# Designing a minibinder against a nitrite reductase small subunit

The target, from the nitrite reductase [NAD(P)H] small subunit of Pseudomonadota: MKVCEKWTPVCATSDIPTRGARVIRRNGQDDIAVFRSGQGAVYAIVDKCPHKGGPLSAGLVHGASVTCPLHGMVIDLPTGQVQAPDEGCVRTIAVKIDQDRVCLNLDEGQ

The starting binder, 83 residues long: SEIISAIRRYGYEILQFLTKGEGSNISDKDIEKLLEIVDKVAEEALKKGRVDFSELLESFKIFLEAIGDEELLKRFYEYVKSQ

Predicted structure:
Amino acid sequence: MKVCEKWTPVCATSDIPTRGARVIRRNGQDDIAVFRSGQGAVYAIVDKCPHKGGPLSAGLVHGASVTCPLHGMVIDLPTGQVQAPDEGCVRTIAVKIDQDRVCLNLDEGQ
Amino acid sequence: SEIISAIRRYGYEILQFLTKGEGSNISDKDIEKLLEIVDKVAEEALKKGRVDFSELLESFKIFLEAIGDEELLKRFYEYVKSQ
């Protein structure tokens, strides 16, 4: 059992536009979209819409949700769940805010 | 559908301009209502068989006027003028 968590600082919270996203590129893996809500909450998900793979980082943020720019699919950011009547899910990445630093647990991509 | 996609793309572009970044005062509930307007206009455009961006702009204008936020309405006209 793996109990050690590795937190990787990726940016400051101020680096993420309000209701926008910052993209974290990974060699050989899917990109990660890091969102900041209108209230300042930070979420991270795999930057790939379940429908046709469009970048969720380009989507419209509202509340704790993002609407995919291609087909209007709505994804709940805390859970990665797609809002009915659409189906699917998006993998979430654990986020920790250390003072002003956004840290991701990139080992949870398993 | 190309018609639905065209209306969505334009509507989302306007909404990104209005909502993204520091200083935006629009509520999340109003954003969601504007998204519903985009979907409604897109469905009507599909039924008509043609894209009509002026219908989307008029629907946004009416809703934004009803909110009564003068700064938000000014940002909307700023976007429309830049086109």

The site centres on a target strand bearing Leu60 and His62, flanked by Thr18, Arg19 and Arg36 and by the stretch from Thr67 to Gly72. The binder meets it with two helices and their connecting loop. All structures and outcomes here are computational predictions, and none comes from an assay. Each mutant is compared with its parent, the best design so far.

## The loop and its flanking helices

Do S5N, T19S, K20T and V41L together tend to improve or spoil binding? They are predicted to improve it. In the binder's loop, Lys20 rests against the target's Pro17 and Gly20, whereas Thr20 lies against target Arg19 and hydrogen-bonds to its backbone. Binder Asn5 and Ser19 only graze the target, Leu41 makes no lasting contact, and Arg8 and Gln16 lose hydrogen bonds to the target backbone. The new loop bond may explain the gain, but no substitution is tested alone. This mutant becomes the parent.

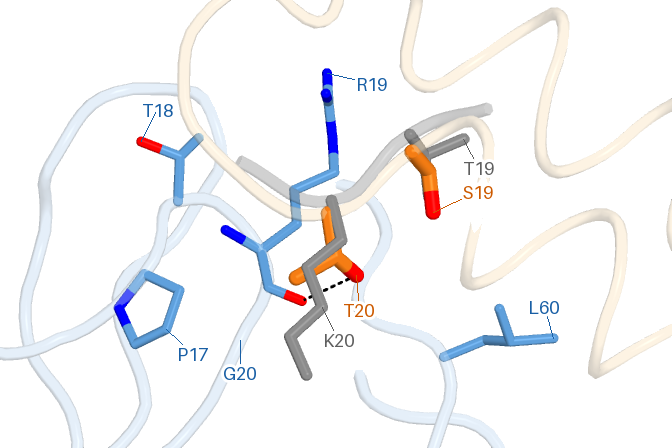
K20T and T19S, with old side chains gray and new ones orange, beside target Pro17, Thr18, Arg19, Gly20 and Leu60 in blue. Here and below, any dashes link polar atoms that lie close in one sampled model; the discussion ignores those that don't recur across predictions.

Does combining R8M, Y12A, L15I and L35F damage binding? It does; predicted binding suffers greatly. In the parent, Tyr12, Leu15 and Leu35 gather from both helices around target Leu60, while Arg8 skims target His71. The mutant cannot be placed reliably on the target, so disruption of this hydrophobic cluster is only a plausible cause.

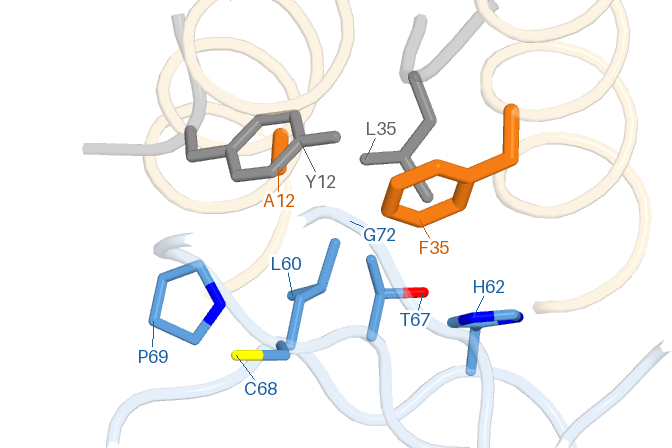
L35F and Y12A near target Leu60, His62, Thr67 and Pro69.

Is the mutant with R8M, L15P, I26M and D28F an upgrade over the parent? No, it is a steep predicted downgrade, with no dependable bound arrangement. The parent holds target Arg19 through the backbone of Ile26 and a salt bridge from Asp28. Phenylalanine cannot form that bridge, and proline may distort the first helix, but the effects cannot be separated.

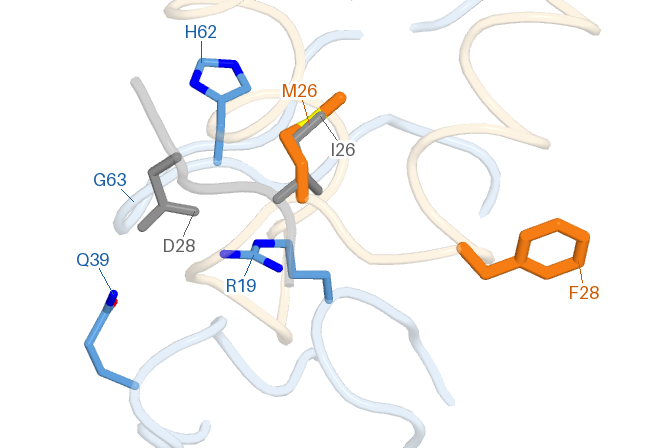
D28F and I26M, laid onto the parent's pose, near target Arg19, Gln39, His62 and Gly63.

## The helix faces around target Leu60

Would you expect Q16K to improve or spoil binding? It is predicted to improve it. On the binder's first helix, Gln16 touches only target Leu60. Lys16 keeps that contact, reaches target Ala58 and hydrogen-bonds to the backbone of Gly59, while binder Arg8 settles against target His71. Lysine's long chain seems well suited to lying along this surface. Q16K is carried forward.

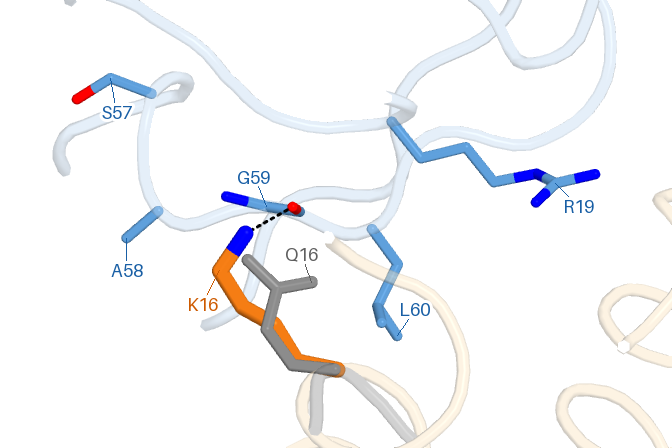
Q16K beside target Ala58, Gly59 and Leu60.

Do N5A, L15K, E22W and E32Y together harm binding? They do; modelled binding suffers badly, and no convincing complex emerges. The parent's Leu15 covers target Leu60, its Glu22 bonds to target Thr18 and Arg36, and its Glu32 bonds to target His62; its Asn5 is peripheral. Burying a charge or removing either acid could be responsible.

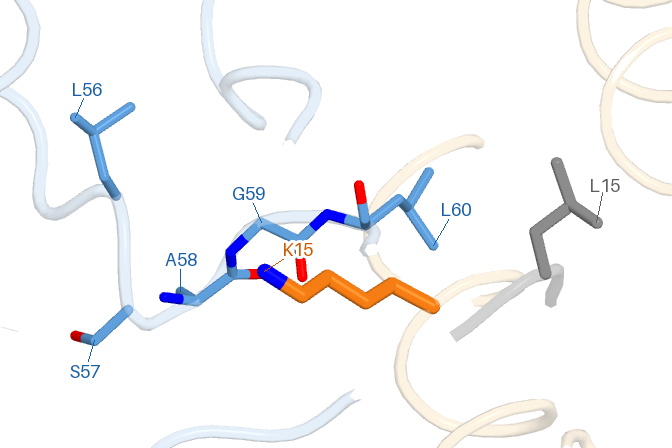
L15K, laid onto the parent's pose, beside target Leu56 through Leu60.

Is L35K an upgrade? No, it is predicted to be a sideways move, and the parent stays. On the binder's second helix, lysine meets target Leu60, His62 and Thr67 just as leucine does. Its hydrocarbon stem probably stands in for the leucine.

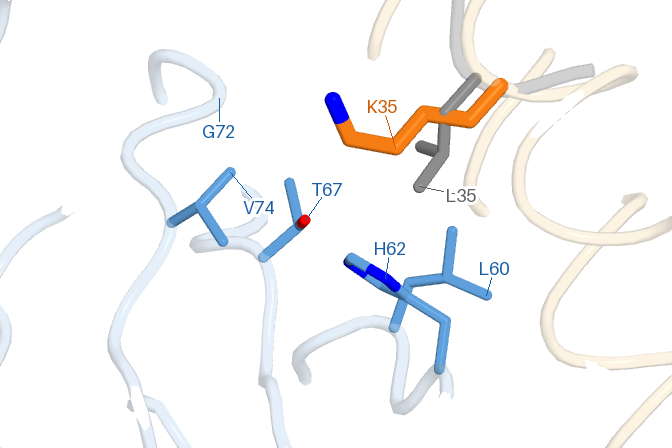
L35K beside target Leu60, His62 and Thr67.

Does L35W tend to help or spoil binding? It spoils predicted binding severely. Tryptophan keeps target Leu60 and Thr67 but trades His62 for Pro69, and binder Tyr12 shifts from target Thr67 and Gly72 toward Ala58 and Gly59. The large ring appears to crowd its neighbours.

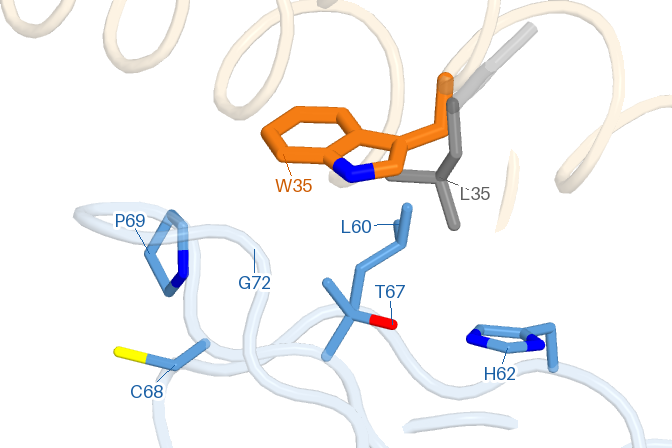
L35W among target Leu60, His62, Thr67 and Pro69.

Can you judge whether N5M, R8H, K16M and S24E together damage binding? They do; computed binding falls sharply. Binder Met5 gains contact with target His71 as His8 largely gives it up, and Glu24, like the serine before it, only brushes target Arg19. Binder Met16 retains target Leu60 but loses Ala58 and Gly59. The loop also loses hydrogen bonds to the backbone of target Thr18 and Arg19, which may matter, though no single substitution can be blamed.

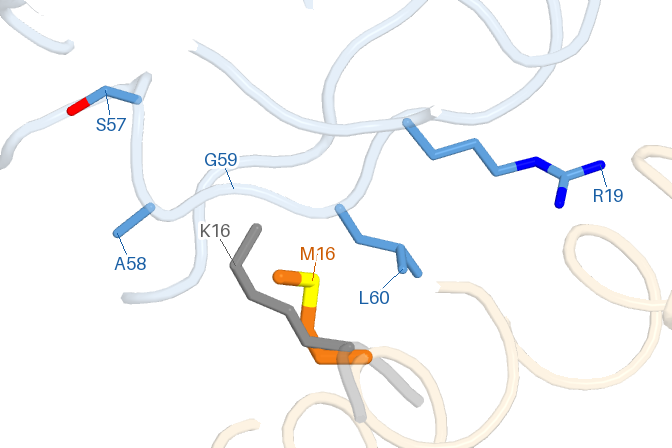
K16M beside target Ala58, Gly59 and Leu60.

Is K16Y a step up from the parent? No, the prediction is about level, so Lys16 stays. Tyrosine still lies against target Ala58 and Leu60 but lacks the hydrogen bond to Gly59, suggesting that this bond is dispensable when packing is good.

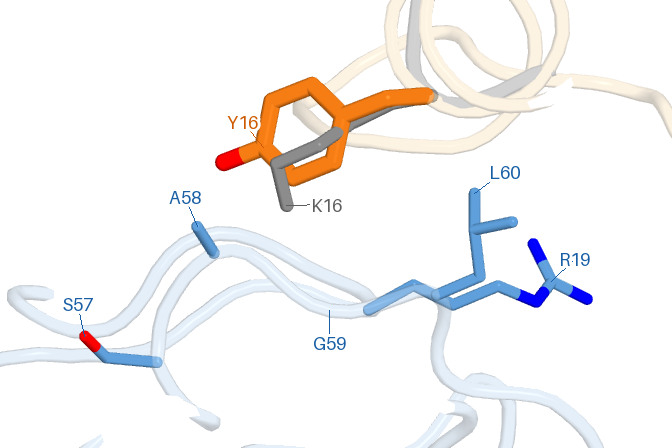
K16Y beside target Ala58, Gly59 and Leu60.

## The polar rim

Could you say whether S19E improves or spoils binding? It is predicted to spoil it badly. Ser19, at the end of the binder's first helix, hardly meets the target. Glutamate presses against target Arg19 and Leu60 and bonds to the backbone of Val61, but binder Thr20 and Gly21 lose their hydrogen bonds to target Arg19 and Thr18. The added contacts apparently come at the price of unseating the loop.

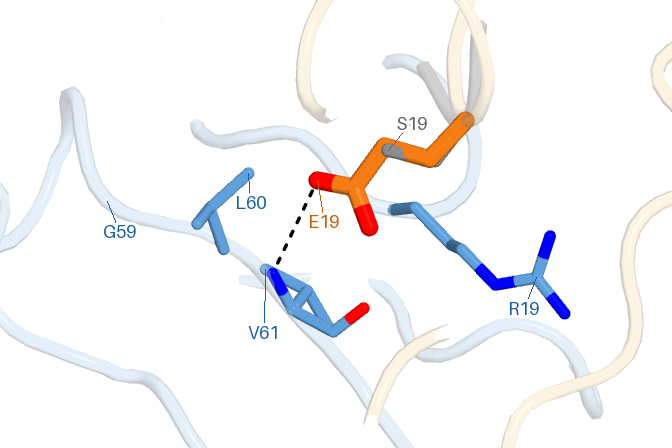
S19E near target Arg19, Leu60 and Val61.

Does E22D damage binding? It doesn't; predicted binding is stable, and the parent is kept. In the binder's loop, the shorter acid preserves both the hydrogen bond to target Thr18 and the salt bridge to Arg36, so either length seems to serve.

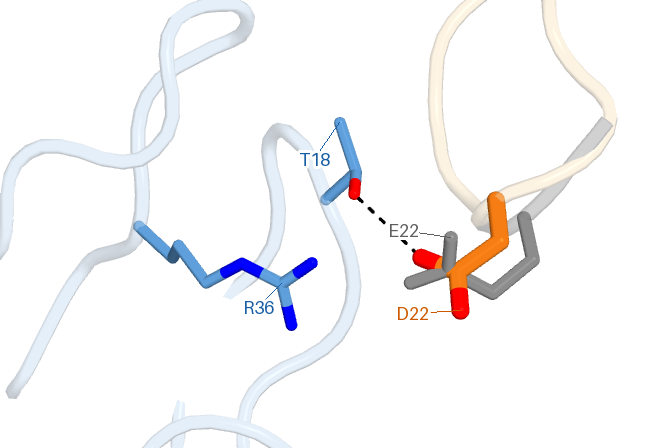
E22D beside target Thr18 and Arg36.

Is R8E an upgrade? No, it is a predicted downgrade. Arg8, on the binder's first helix, leans on target His71, whereas glutamate finds no stable partner. The shorter, oppositely charged side chain probably cannot lie against the ring in the same way.

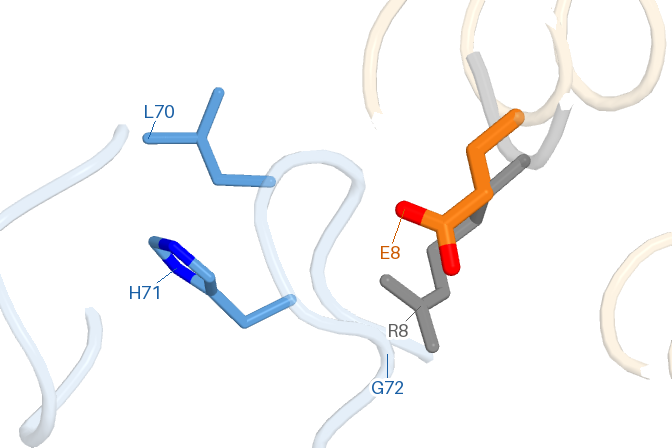
R8E near target Leu70, His71 and Gly72.

Does D28E tend to improve or spoil binding? In the prediction, it spoils it. On the binder's second helix, Glu28 keeps the salt bridge to target Arg19 and the bond to the Gly63 backbone, but no longer nestles against His62 and Gly63. Binder Arg8 and Tyr12 also lose contacts, suggesting that the extra length nudges the binder out of position.

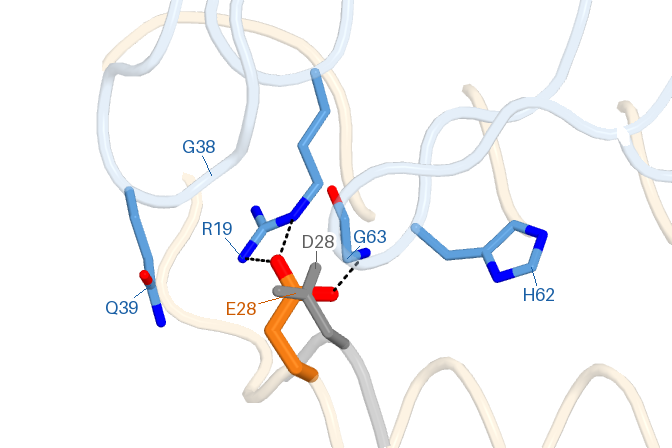
D28E beside target Arg19, His62 and Gly63.

Would D28S harm binding? It would; expected binding suffers heavily. Serine keeps the hydrogen bond to target Gly63 but loses both the close packing and the salt bridge, and binder Ile31 parts from target Arg19. The milder loss with glutamate suggests that the negative charge matters here.

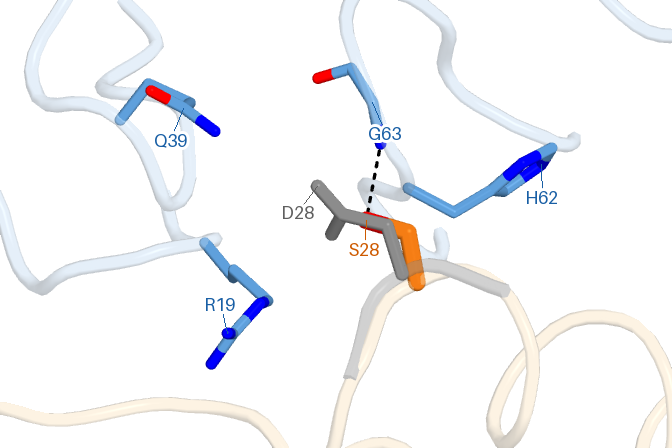
D28S beside target Arg19, Gln39, His62 and Gly63.

## Along the target strand, from Gly59 to His62

Is L35I an upgrade over the parent? Yes, it is a predicted upgrade, and it is carried forward. Isoleucine keeps target Leu60 and His62 while letting go of Thr67, and binder Lys16 leaves target Ala58. These contacts do not explain the gain.

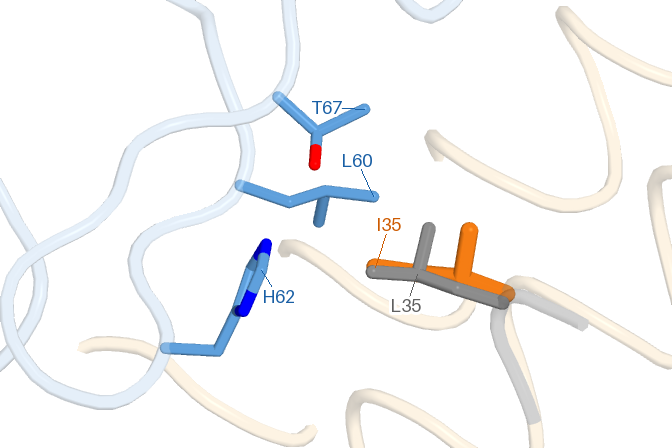
L35I beside target Leu60, His62 and Thr67.

Is K16P likely to improve or spoil binding? It is predicted to spoil it drastically, leaving no trustworthy bound structure. The parent's Lys16 engages target Gly59 and Leu60. Proline lacks both its reach and a backbone amide hydrogen, so it probably disrupts the helix too.

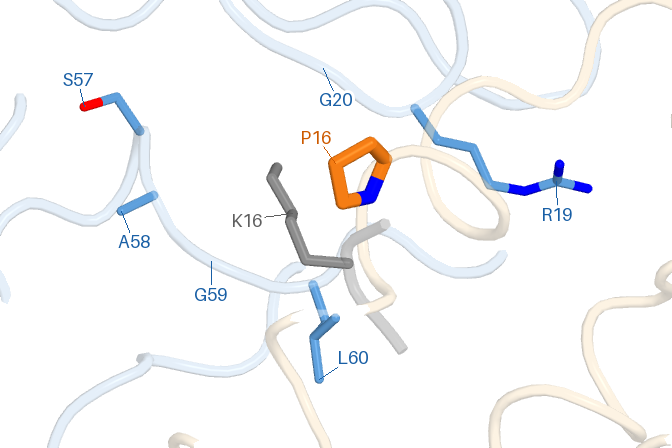
K16P, laid onto the parent's pose, near target Ala58, Gly59 and Leu60.

Does D28F on its own damage binding? It does; modelled binding suffers greatly. The ring touches target His62 and Gly63, as aspartate does, but forms neither the Arg19 salt bridge nor the Gly63 hydrogen bond. New bonds from binder Ser19 and Ser24 to target Arg19 apparently cannot compensate.

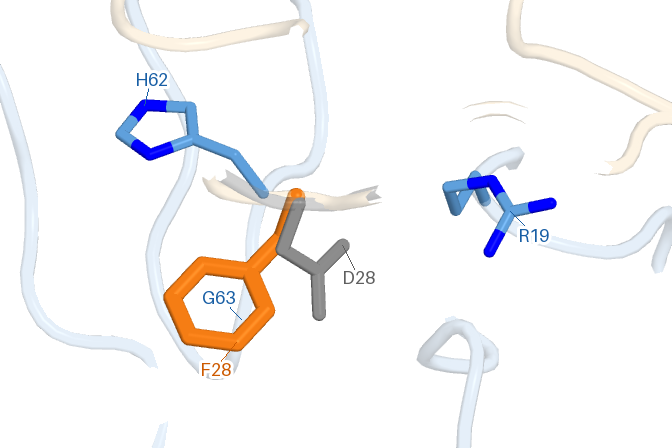
D28F beside target Arg19, His62 and Gly63.

## The whole interface

The best design carries S5N, T19S, Q16K, K20T, L35I and V41L. It is predicted to bind far better than the start, with a confidently modelled interface.

Its sequence: SEIINAIRRYGYEILKFLSTGEGSNISDKDIEKLIEIVDKLAEEALKKGRVDFSELLESFKIFLEAIGDEELLKRFYEYVKSQ

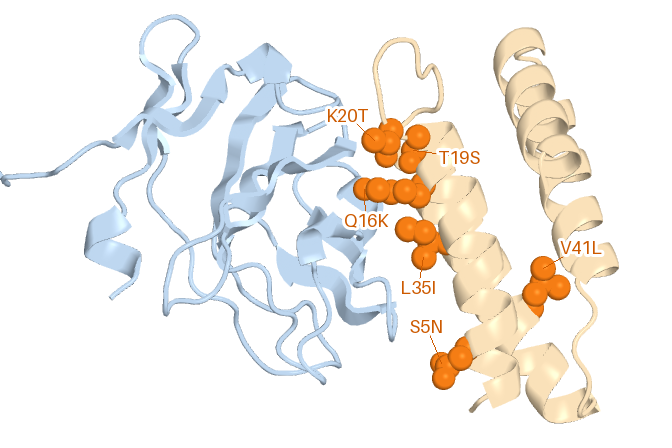
The final complex, with the target pale blue, the binder pale orange and side chains that differ from the start as orange spheres.

The predictions favor a hydrophobic cover over target Leu60, built from binder Tyr12, Leu15 and a moderately sized residue at 35, with isoleucine the best tried. Binder position 16 suits lysine or tyrosine, and position 8 prefers arginine to glutamate beside target His71.

Around that core, they favor aspartate at binder position 28 for target Arg19, and either acid at binder position 22 for target Thr18 and Arg36. Binder Thr20 and Gly21 grip the target backbone, while binder Ile31 and Glu32 meet target His62, though none of these four is tested alone. The changes to avoid in the binder are proline in the first helix, tryptophan at 35, glutamate at 19, and lengthening or neutralizing Asp28.